The binder, a nanobody, covers a largely helical surface on an HTH hxlR-type domain-containing protein. One helix offers a nonpolar strip bordered by acidic side chains, and the site extends over the end of a neighboring helix and an adjacent strand.

Target sequence: MRAGQRDAGREELRCAGALVRVFEILGKRWNGVILATLKSGPASFSEVARSVAGISDSVLSDRLSELVRVGLVIRTVVDARPPAVSYGLTPAGDALVLVLDELAGWADEHLPDA

Starting binder sequence: EVQLVESGGGLVQAGGSLRLSCAASGFTSDDAVYGWYRQAPGKQRVVVASISSDGYAVYANSVKGRFTISRDNAKNTVYLQMNSLKPEDTAVYYCARLDYIDGIHYDSWGQGTQVTVSS

The two are predicted to dock like this:
């Protein structure tokens, strides 16, 4: 064993902290599905609500606000009459969805279907 | 006002390489995320690669191993090195930047640069 065992211990602690941060977001029901829905492009509130089965409007509003606050989603007022609101992924949100796509592929390969 | 200017596009034979650059100005913080996106004719714009402020990069599966995103904060420039180019890589390539100012996130987009890969 090497001096890298202490470095591995610090790296392991740092990785655990990063995982805690990511699962504070992804561990909430529907956040991952909301992000995956927005992968197809910007959408209105009602379009997201229709795509995420079982979510209430009040919960969706809270989830979108949180995702905007943390920088994964951006809320844009679309130039229309009356003004409309669109939600889209930021560059950070797009990066996370790329990671989630890879995780989904792993799950399809290694986890049983329901 | 943040401005992003892409350059380095052009015509290249399949198997060739190009290096795209995105020069950024008008921002107040280096703590930003950048992305390269592409839009093929008749298709939606999709993310190709992203790089965090600390240099952590992620890639779309279609470009892993062939494309490398990097950033040079001293020059306020982000790069996309594209190797082993294929005709399906033909698209307009866009640079994007995500800023965080006074509790609000903003995205900024460049005008795009054309990449054409001939067979």
């Amino acid at each position: 064993m090497r001096a890298g065992q202490r470095d591995a211990g610090r790296e392991e602690l740092r990785c655990a902290g990063a995982l805690v941060r990511v699962f504070e977001i992804l561990g909430k029901r529907w956040n991952g599905v909301i992000l995956a829905t927005l992968k197809s492009g910007p959408a209105s509130f009602s379009e997201v609500a229709r795509s995420v089965a079982g979510i209430s409007d009040s919960v969706l509003s809270d989830r979108l606000s949180e995702l905007v606050r943390v920088g994964l989603v951006i809320r844009t007022v679309v130039d229309a009459r009356p003004p409309a609101v669109s939600y889209g992924l930021t560059p950070a949100g797009d990066a996370l969805v790329l990671v989630l796509d890879e995780l989904a592929g792993w799950a399809d390969e290694h986890l049983p279907d329901a | 006002e943040v401005q992003l200017v892409e350059s380095g596009g052009g015509l290249v034979q399949a198997g060739g390489s190009l290096r795209l650059s995105c020069a950024a100005s008008g921002f107040t913080s280096d703590d930003a995320v950048y992305g390269w996106y592409r839009q093929a004719p008749g298709k939606q714009r999709v993310v190709v690669a992203s790089i965090s402020s600390d240099g952590y990069a992620v890639y779309a599966n279609s470009v892993k191993g062939r494309f490398t995103i990097s950033r040079d904060n001293a020059k306020n420039t982000v790069y996309l090195q594209m190797n082993s180019l294929k005709p399906e890589d033909t698209a307009v390539y866009y640079c994007a930047r995500l800023d965080y100012i006074d509790g609000i996130h903003y995205d900024s987009w460049g005008q795009g640069t054309q990449v054409t890969v001939s067979s």

All structures and binding outcomes described here were predicted computationally, and none was measured. Residues are numbered sequentially along each chain rather than by an antibody scheme.

In the starting model, the binder's V47, S50 and V58 lay along the target helix bearing D94, A95, L98 and V99. From the binder's framework, Y37 hydrogen-bonded to target D94 and K64 formed a salt bridge with target E102. CDR1 and CDR3 met around target P91, and CDR3 also reached target V70, G71 and I74. Each candidate was made from and compared with the reference, the best design up to that point.

## Candidate 1: V33→H and Y106→S

Binder V33 in CDR1 rested against target P91, while Y106 in CDR3 had no lasting target contact. Changing them to histidine and serine was strongly disfavored by the calculation. No reliable binding pose emerged. A larger, polar ring may fit poorly against the proline, but the effects of the two changes could not be separated.

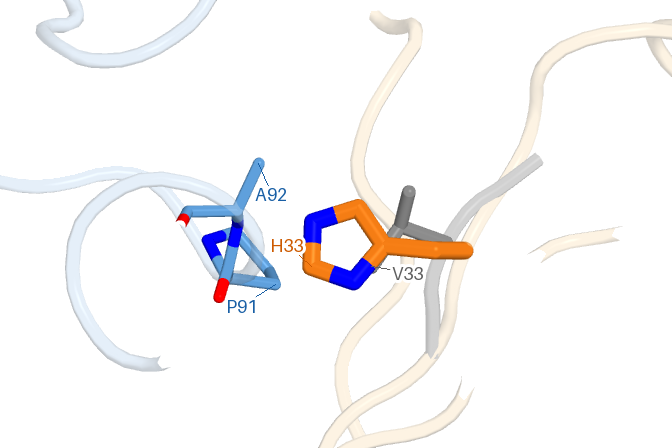
V33→H overlaid on the reference pose, with the old side chain in gray, the new one in orange and target P91 and A92 in blue. Dashes in these pictures mark polar contacts in a single prediction; some don't hold up in repeat predictions, and the text doesn't count them.

## Candidate 2: A96→V

Binder A96, at the base of CDR3, only grazed target P91. Valine left predicted binding about level and was not kept. V96 made no steady target contact, and the pose shifted: binder D107 gained packing against target P91, while binder V33, L98 and H105 lost their respective contacts with target P91, T90 and V70.

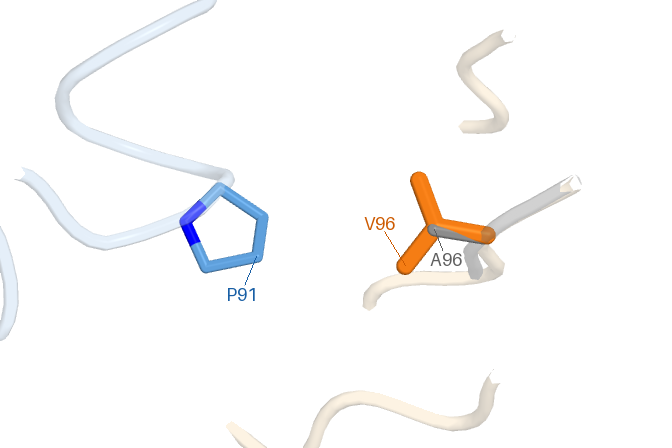
A96→V near target P91, with the old binder overlaid on the new pose.

## Candidate 3: R97→F

Phenylalanine replaced binder R97, a CDR3 residue in marginal contact with target P91. The result was a large predicted loss. The binder could not be placed with confidence. Since the arginine hardly touched the target, its role may lie in shaping CDR3.

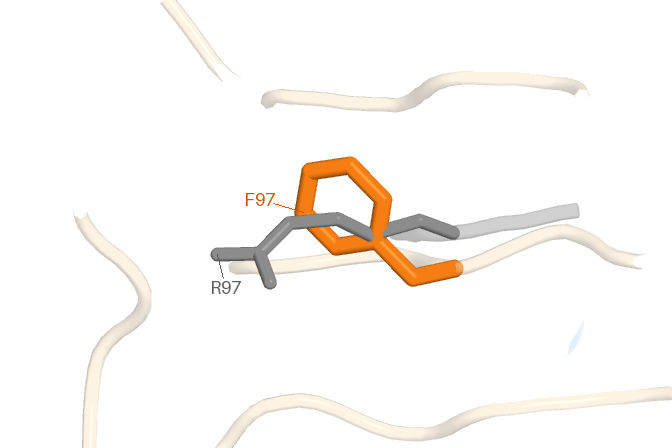
R97→F, with no target residue close enough to draw.

## Candidate 4: V33→I

This change added one carbon to binder V33, which sat against target P91. The calculation strongly disfavored it. No dependable complex was obtained. Isoleucine keeps valine's nonpolar, branched character, so the likely problem was limited room beside the proline.

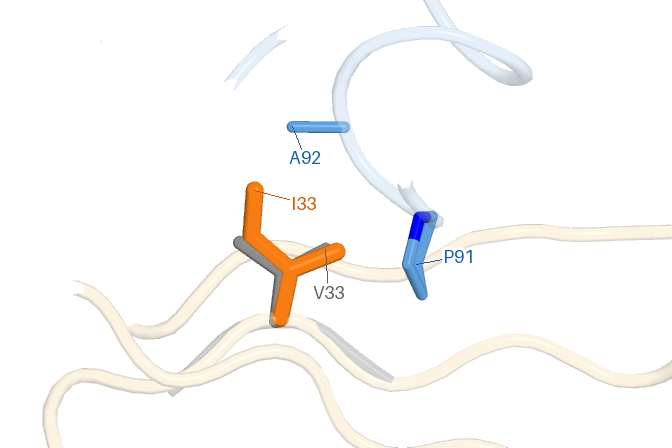
V33→I overlaid on the reference pose, beside target P91 and A92.

## Candidate 5: H105→F

Binder H105 in CDR3 lay over target V70 and G71, where a helix gives way to a loop. Phenylalanine brought a large predicted loss. The pose became uncertain, suggesting that a purely nonpolar ring suits this spot poorly, perhaps because helix ends expose polar backbone groups.

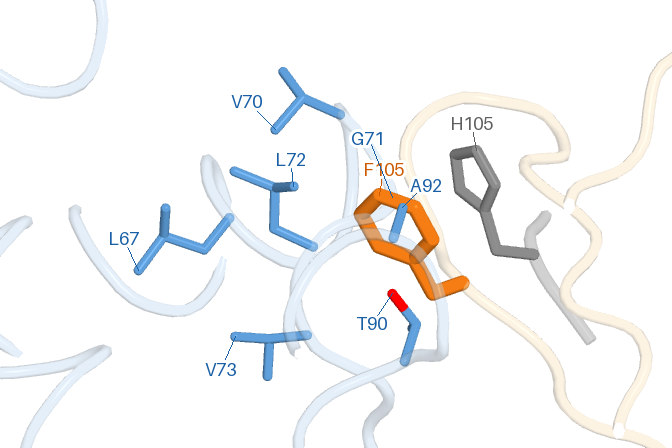
H105→F overlaid on the reference pose, among target residues including V70, G71 and T90.

## Candidate 6: L98→F

Binder L98 in CDR3 nestled against target T90, P91 and A92. Its replacement by phenylalanine was heavily disfavored by the calculation. No well-defined pose remained. The broad, rigid ring probably could not follow the surface that leucine fitted.

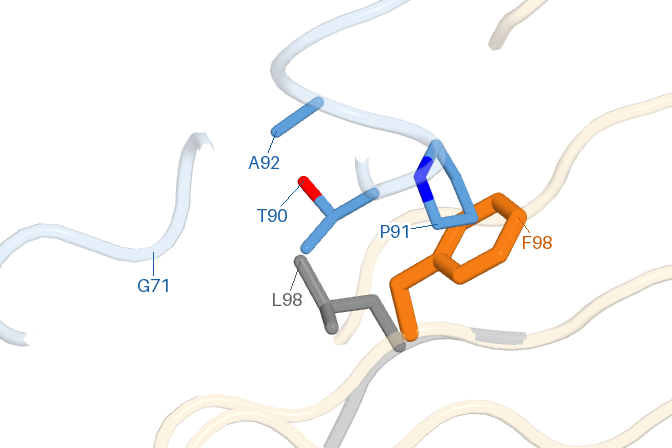
Binder L98→F overlaid on the reference pose, with target G71, T90, P91 and A92.

## Candidate 7: H105→Y

Tyrosine replaced binder H105 against target V70 and G71. The calculation favored this candidate, and it became the reference. Y105 covered the same residues, so the contacts alone did not explain the gain. The contrast with phenylalanine, which lacks only the hydroxyl, suggests that the site prefers a ring bearing a polar group.

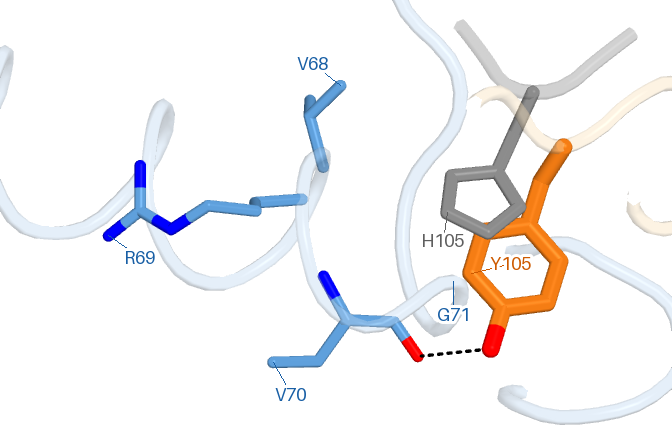
H105→Y beside target V68, R69, V70 and G71.

## Candidate 8: D54→F and Y59→I

Both changes fell in the binder's CDR2, where D54 had no stable target contact and Y59 just brushed target L98. Together they produced a large predicted loss. The model gave no trustworthy placement. An exposed phenylalanine or the removal of structural support from the tyrosine could have been responsible.

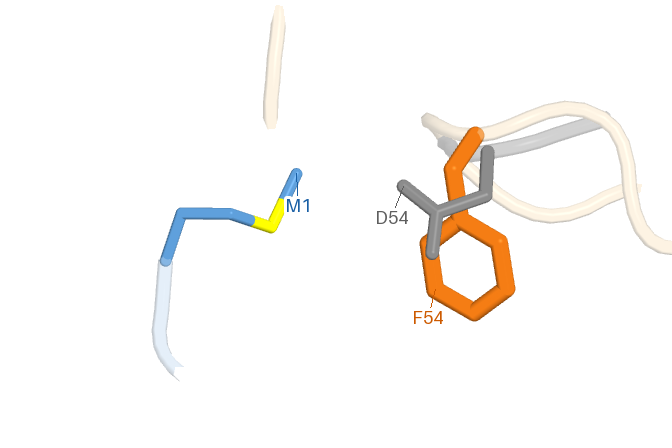
D54→F overlaid on the reference pose, near target M1.

## Candidate 9: R97→K

Lysine preserved the positive charge of binder R97, which scarcely reached target P91. The change was strongly disfavored by the calculation. No pose could be assigned reliably. Charge alone thus seemed insufficient, and arginine's branched guanidinium group may make interactions within the binder that lysine cannot.

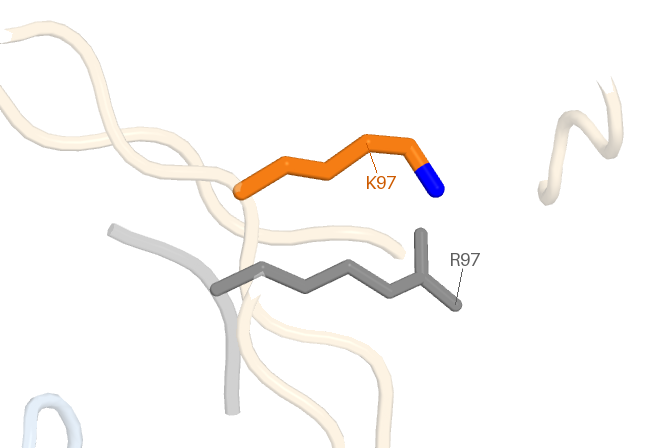
R97→K, with no target residue within drawing range.

## Candidate 10: S29→D

Binder S29 in CDR1, which had no persistent target contact, became aspartate. A large predicted loss followed. The binding arrangement was unresolved, and the contacts offered no explanation, although the new charge might disturb the CDR1 loop.

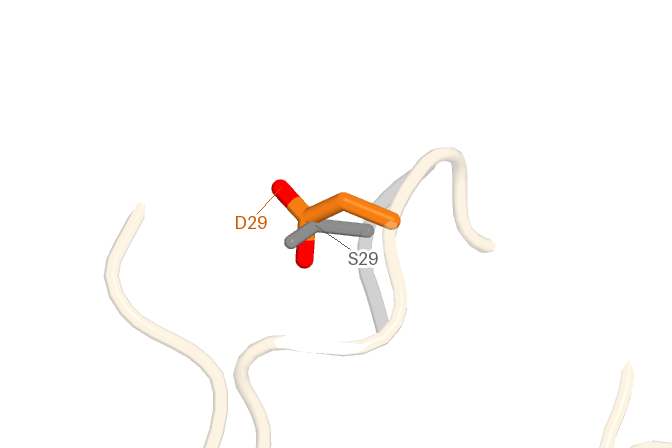
S29→D overlaid on the reference pose, with no target residue near enough to show.

## Candidate 11: Y105→D

Aspartate replaced the ring of binder Y105 that covered target V70 and G71. The calculation disfavored this by a wide margin. It found no convincing pose. A short acidic side chain would offer little packing surface and might be repelled by the carbonyl oxygens at the helix end.

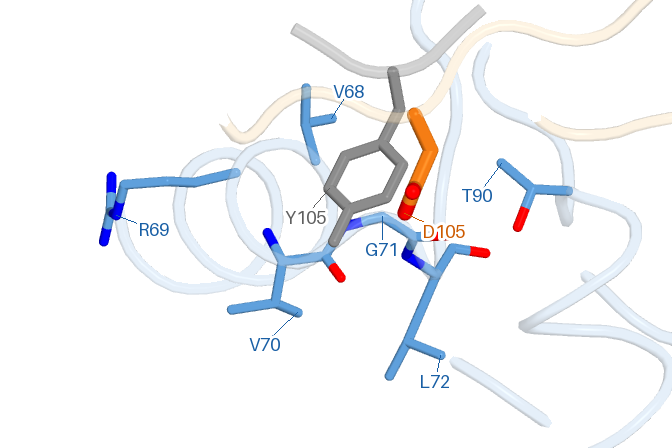
Y105→D overlaid on the reference pose, with target V68 through L72 and T90.

## Candidate 12: D54→S

Serine removed the charge of binder D54, a CDR2 residue without a steady target partner. This gave a predicted gain, and the candidate, carrying S54 and Y105, became the reference. S54 made no steady contact either, and binder L98 lost its packing on target A92, so the contacts did not account for the gain. Removing a negative charge may help against a partly acidic surface.

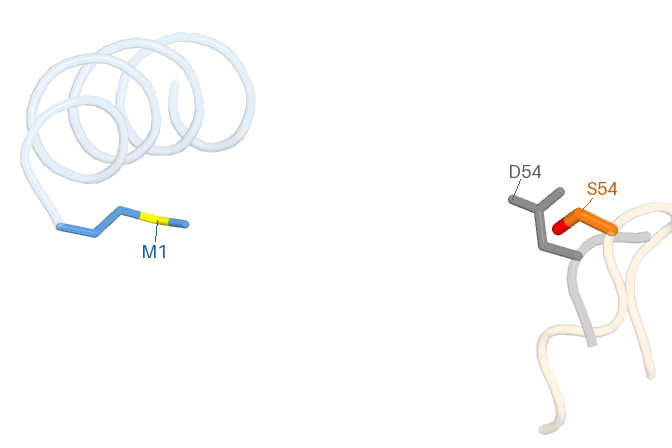
D54→S near target M1.

## Candidate 13: Y105→H

Binder Y105, lying on target V70 and G71, was returned to histidine. The outcome was a predicted loss, and tyrosine stayed. H105 kept that packing and added a hydrogen bond to the backbone of target R69. The bond apparently did not make up for the smaller ring, in agreement with candidate 7.

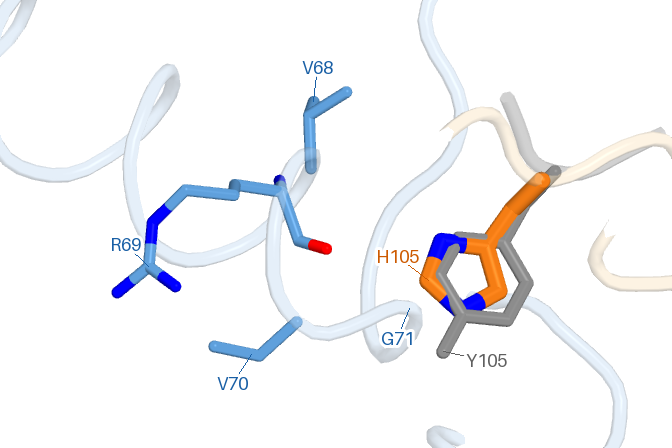
Y105→H beside target V68, R69, V70 and G71.

## Candidate 14: R97→L

Binder R97, at the fringe of target P91, was changed to leucine. The predicted loss was large. As with phenylalanine and lysine, no reliable complex emerged. The shared result for aromatic, cationic and aliphatic replacements pointed to a specific structural role for arginine.

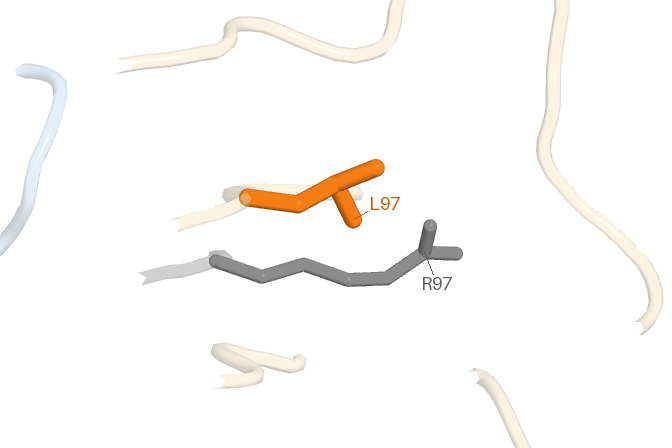
R97→L, with no target residue close enough to appear.

## Candidate 15: V58→F and Y105→G

In the reference, binder V58 in CDR2 touched target L98, and binder Y105 covered target V70 and G71. Enlarging the first to phenylalanine and reducing the second to glycine was strongly disfavored by the calculation. The binder's position was left uncertain. Crowding against the helix, loss of the ring and a more flexible CDR3 were all plausible causes.

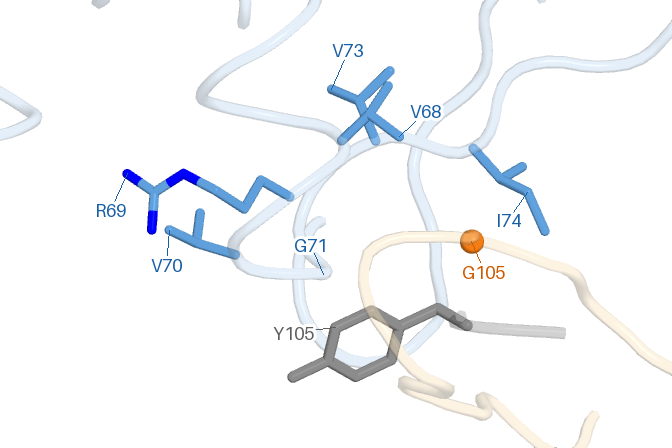
Y105→G overlaid on the reference pose, with target V68 through G71, V73 and I74.

## Candidate 16: Y34→F

This change removed the hydroxyl from binder Y34, a CDR1 residue that only skimmed target P91. Predicted binding was essentially unchanged, and the reference kept tyrosine. F34 had no lasting target contact, and the hydroxyl appeared to matter little.

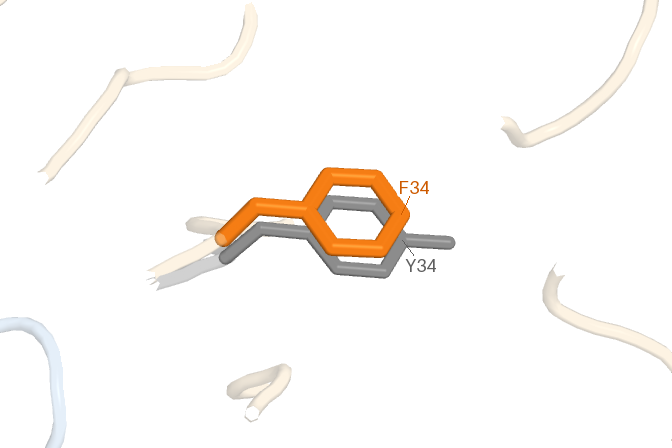
Y34→F, with no target residue near enough to draw.

## Candidate 17: Y105→H and D107→L

In the binder's CDR3, histidine replaced Y105 over target V70 and G71, and leucine replaced D107 against target I74. The calculation favored the pair, and both were kept. H105 retained the packing and hydrogen-bonded to the backbone of target V68. L107 spanned target I74 and P91, and binder S50 gained a hydrogen bond to the backbone of that proline.

Because Y105→H alone had been disfavored against the same reference, the gain probably came from leucine, which matches these nonpolar partners better than a carboxylate does. L107 was never tried alongside Y105, so the better ring in this setting remained unknown.

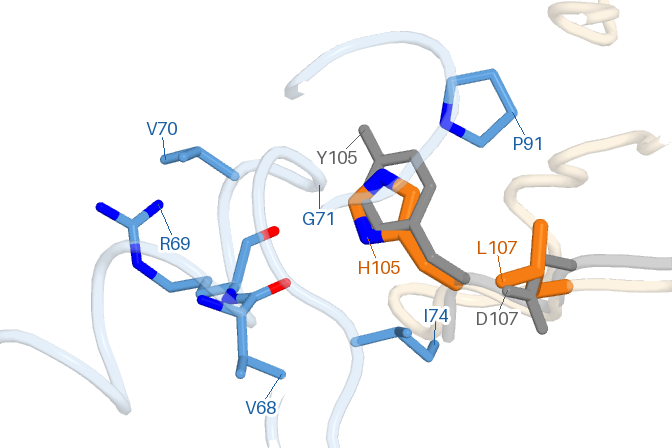
Y105→H and D107→L with target V68 through G71, I74 and P91.

## The best design and the target's preferences

Candidate 17 ranked highest, with this sequence: EVQLVESGGGLVQAGGSLRLSCAASGFTSDDAVYGWYRQAPGKQRVVVASISSSGYAVYANSVKGRFTISRDNAKNTVYLQMNSLKPEDTAVYYCARLDYIDGIHYLSWGQGTQVTVSS

It differed from the start only by D54→S and D107→L, since position 105 had returned to histidine. Its predicted gain over the start was large, and its interface was modelled with confidence. That model also included a hydrogen bond from binder framework Q44 to the backbone of target S40.

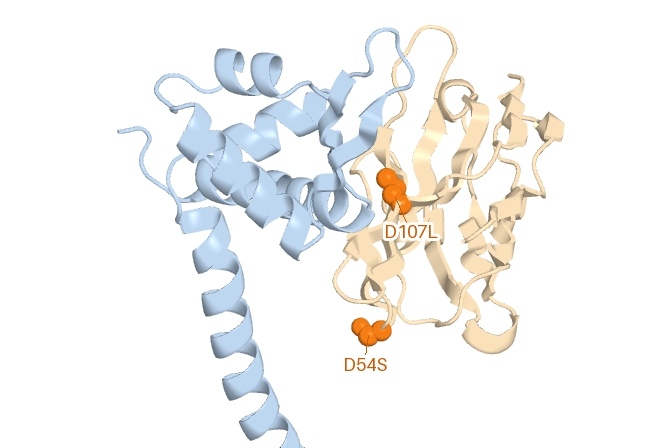
The whole final complex, with the target in pale blue, the binder in pale orange and the side chains from D54→S and D107→L as orange spheres.

The predictions favored closely fitting aliphatic side chains around target P91: valine at binder position 33 and leucine at 98 and 107, the last also covering target I74. Over target V70 and G71, they favored a ring with a polar group at binder position 105, either tyrosine or histidine. Along the main helix, the best model retained nonpolar packing from binder V47 and V58, with binder Y37 and K64 engaging target D94 and E102, although none of these was varied on its own. Away from direct packing, the predictions favored arginine at binder position 97 and serine over aspartate at 29 and 54. They argued against extra bulk at binder positions 33 and 98, phenylalanine or aspartate at 105, and assuming that a residue is free to change because it hardly touches the target.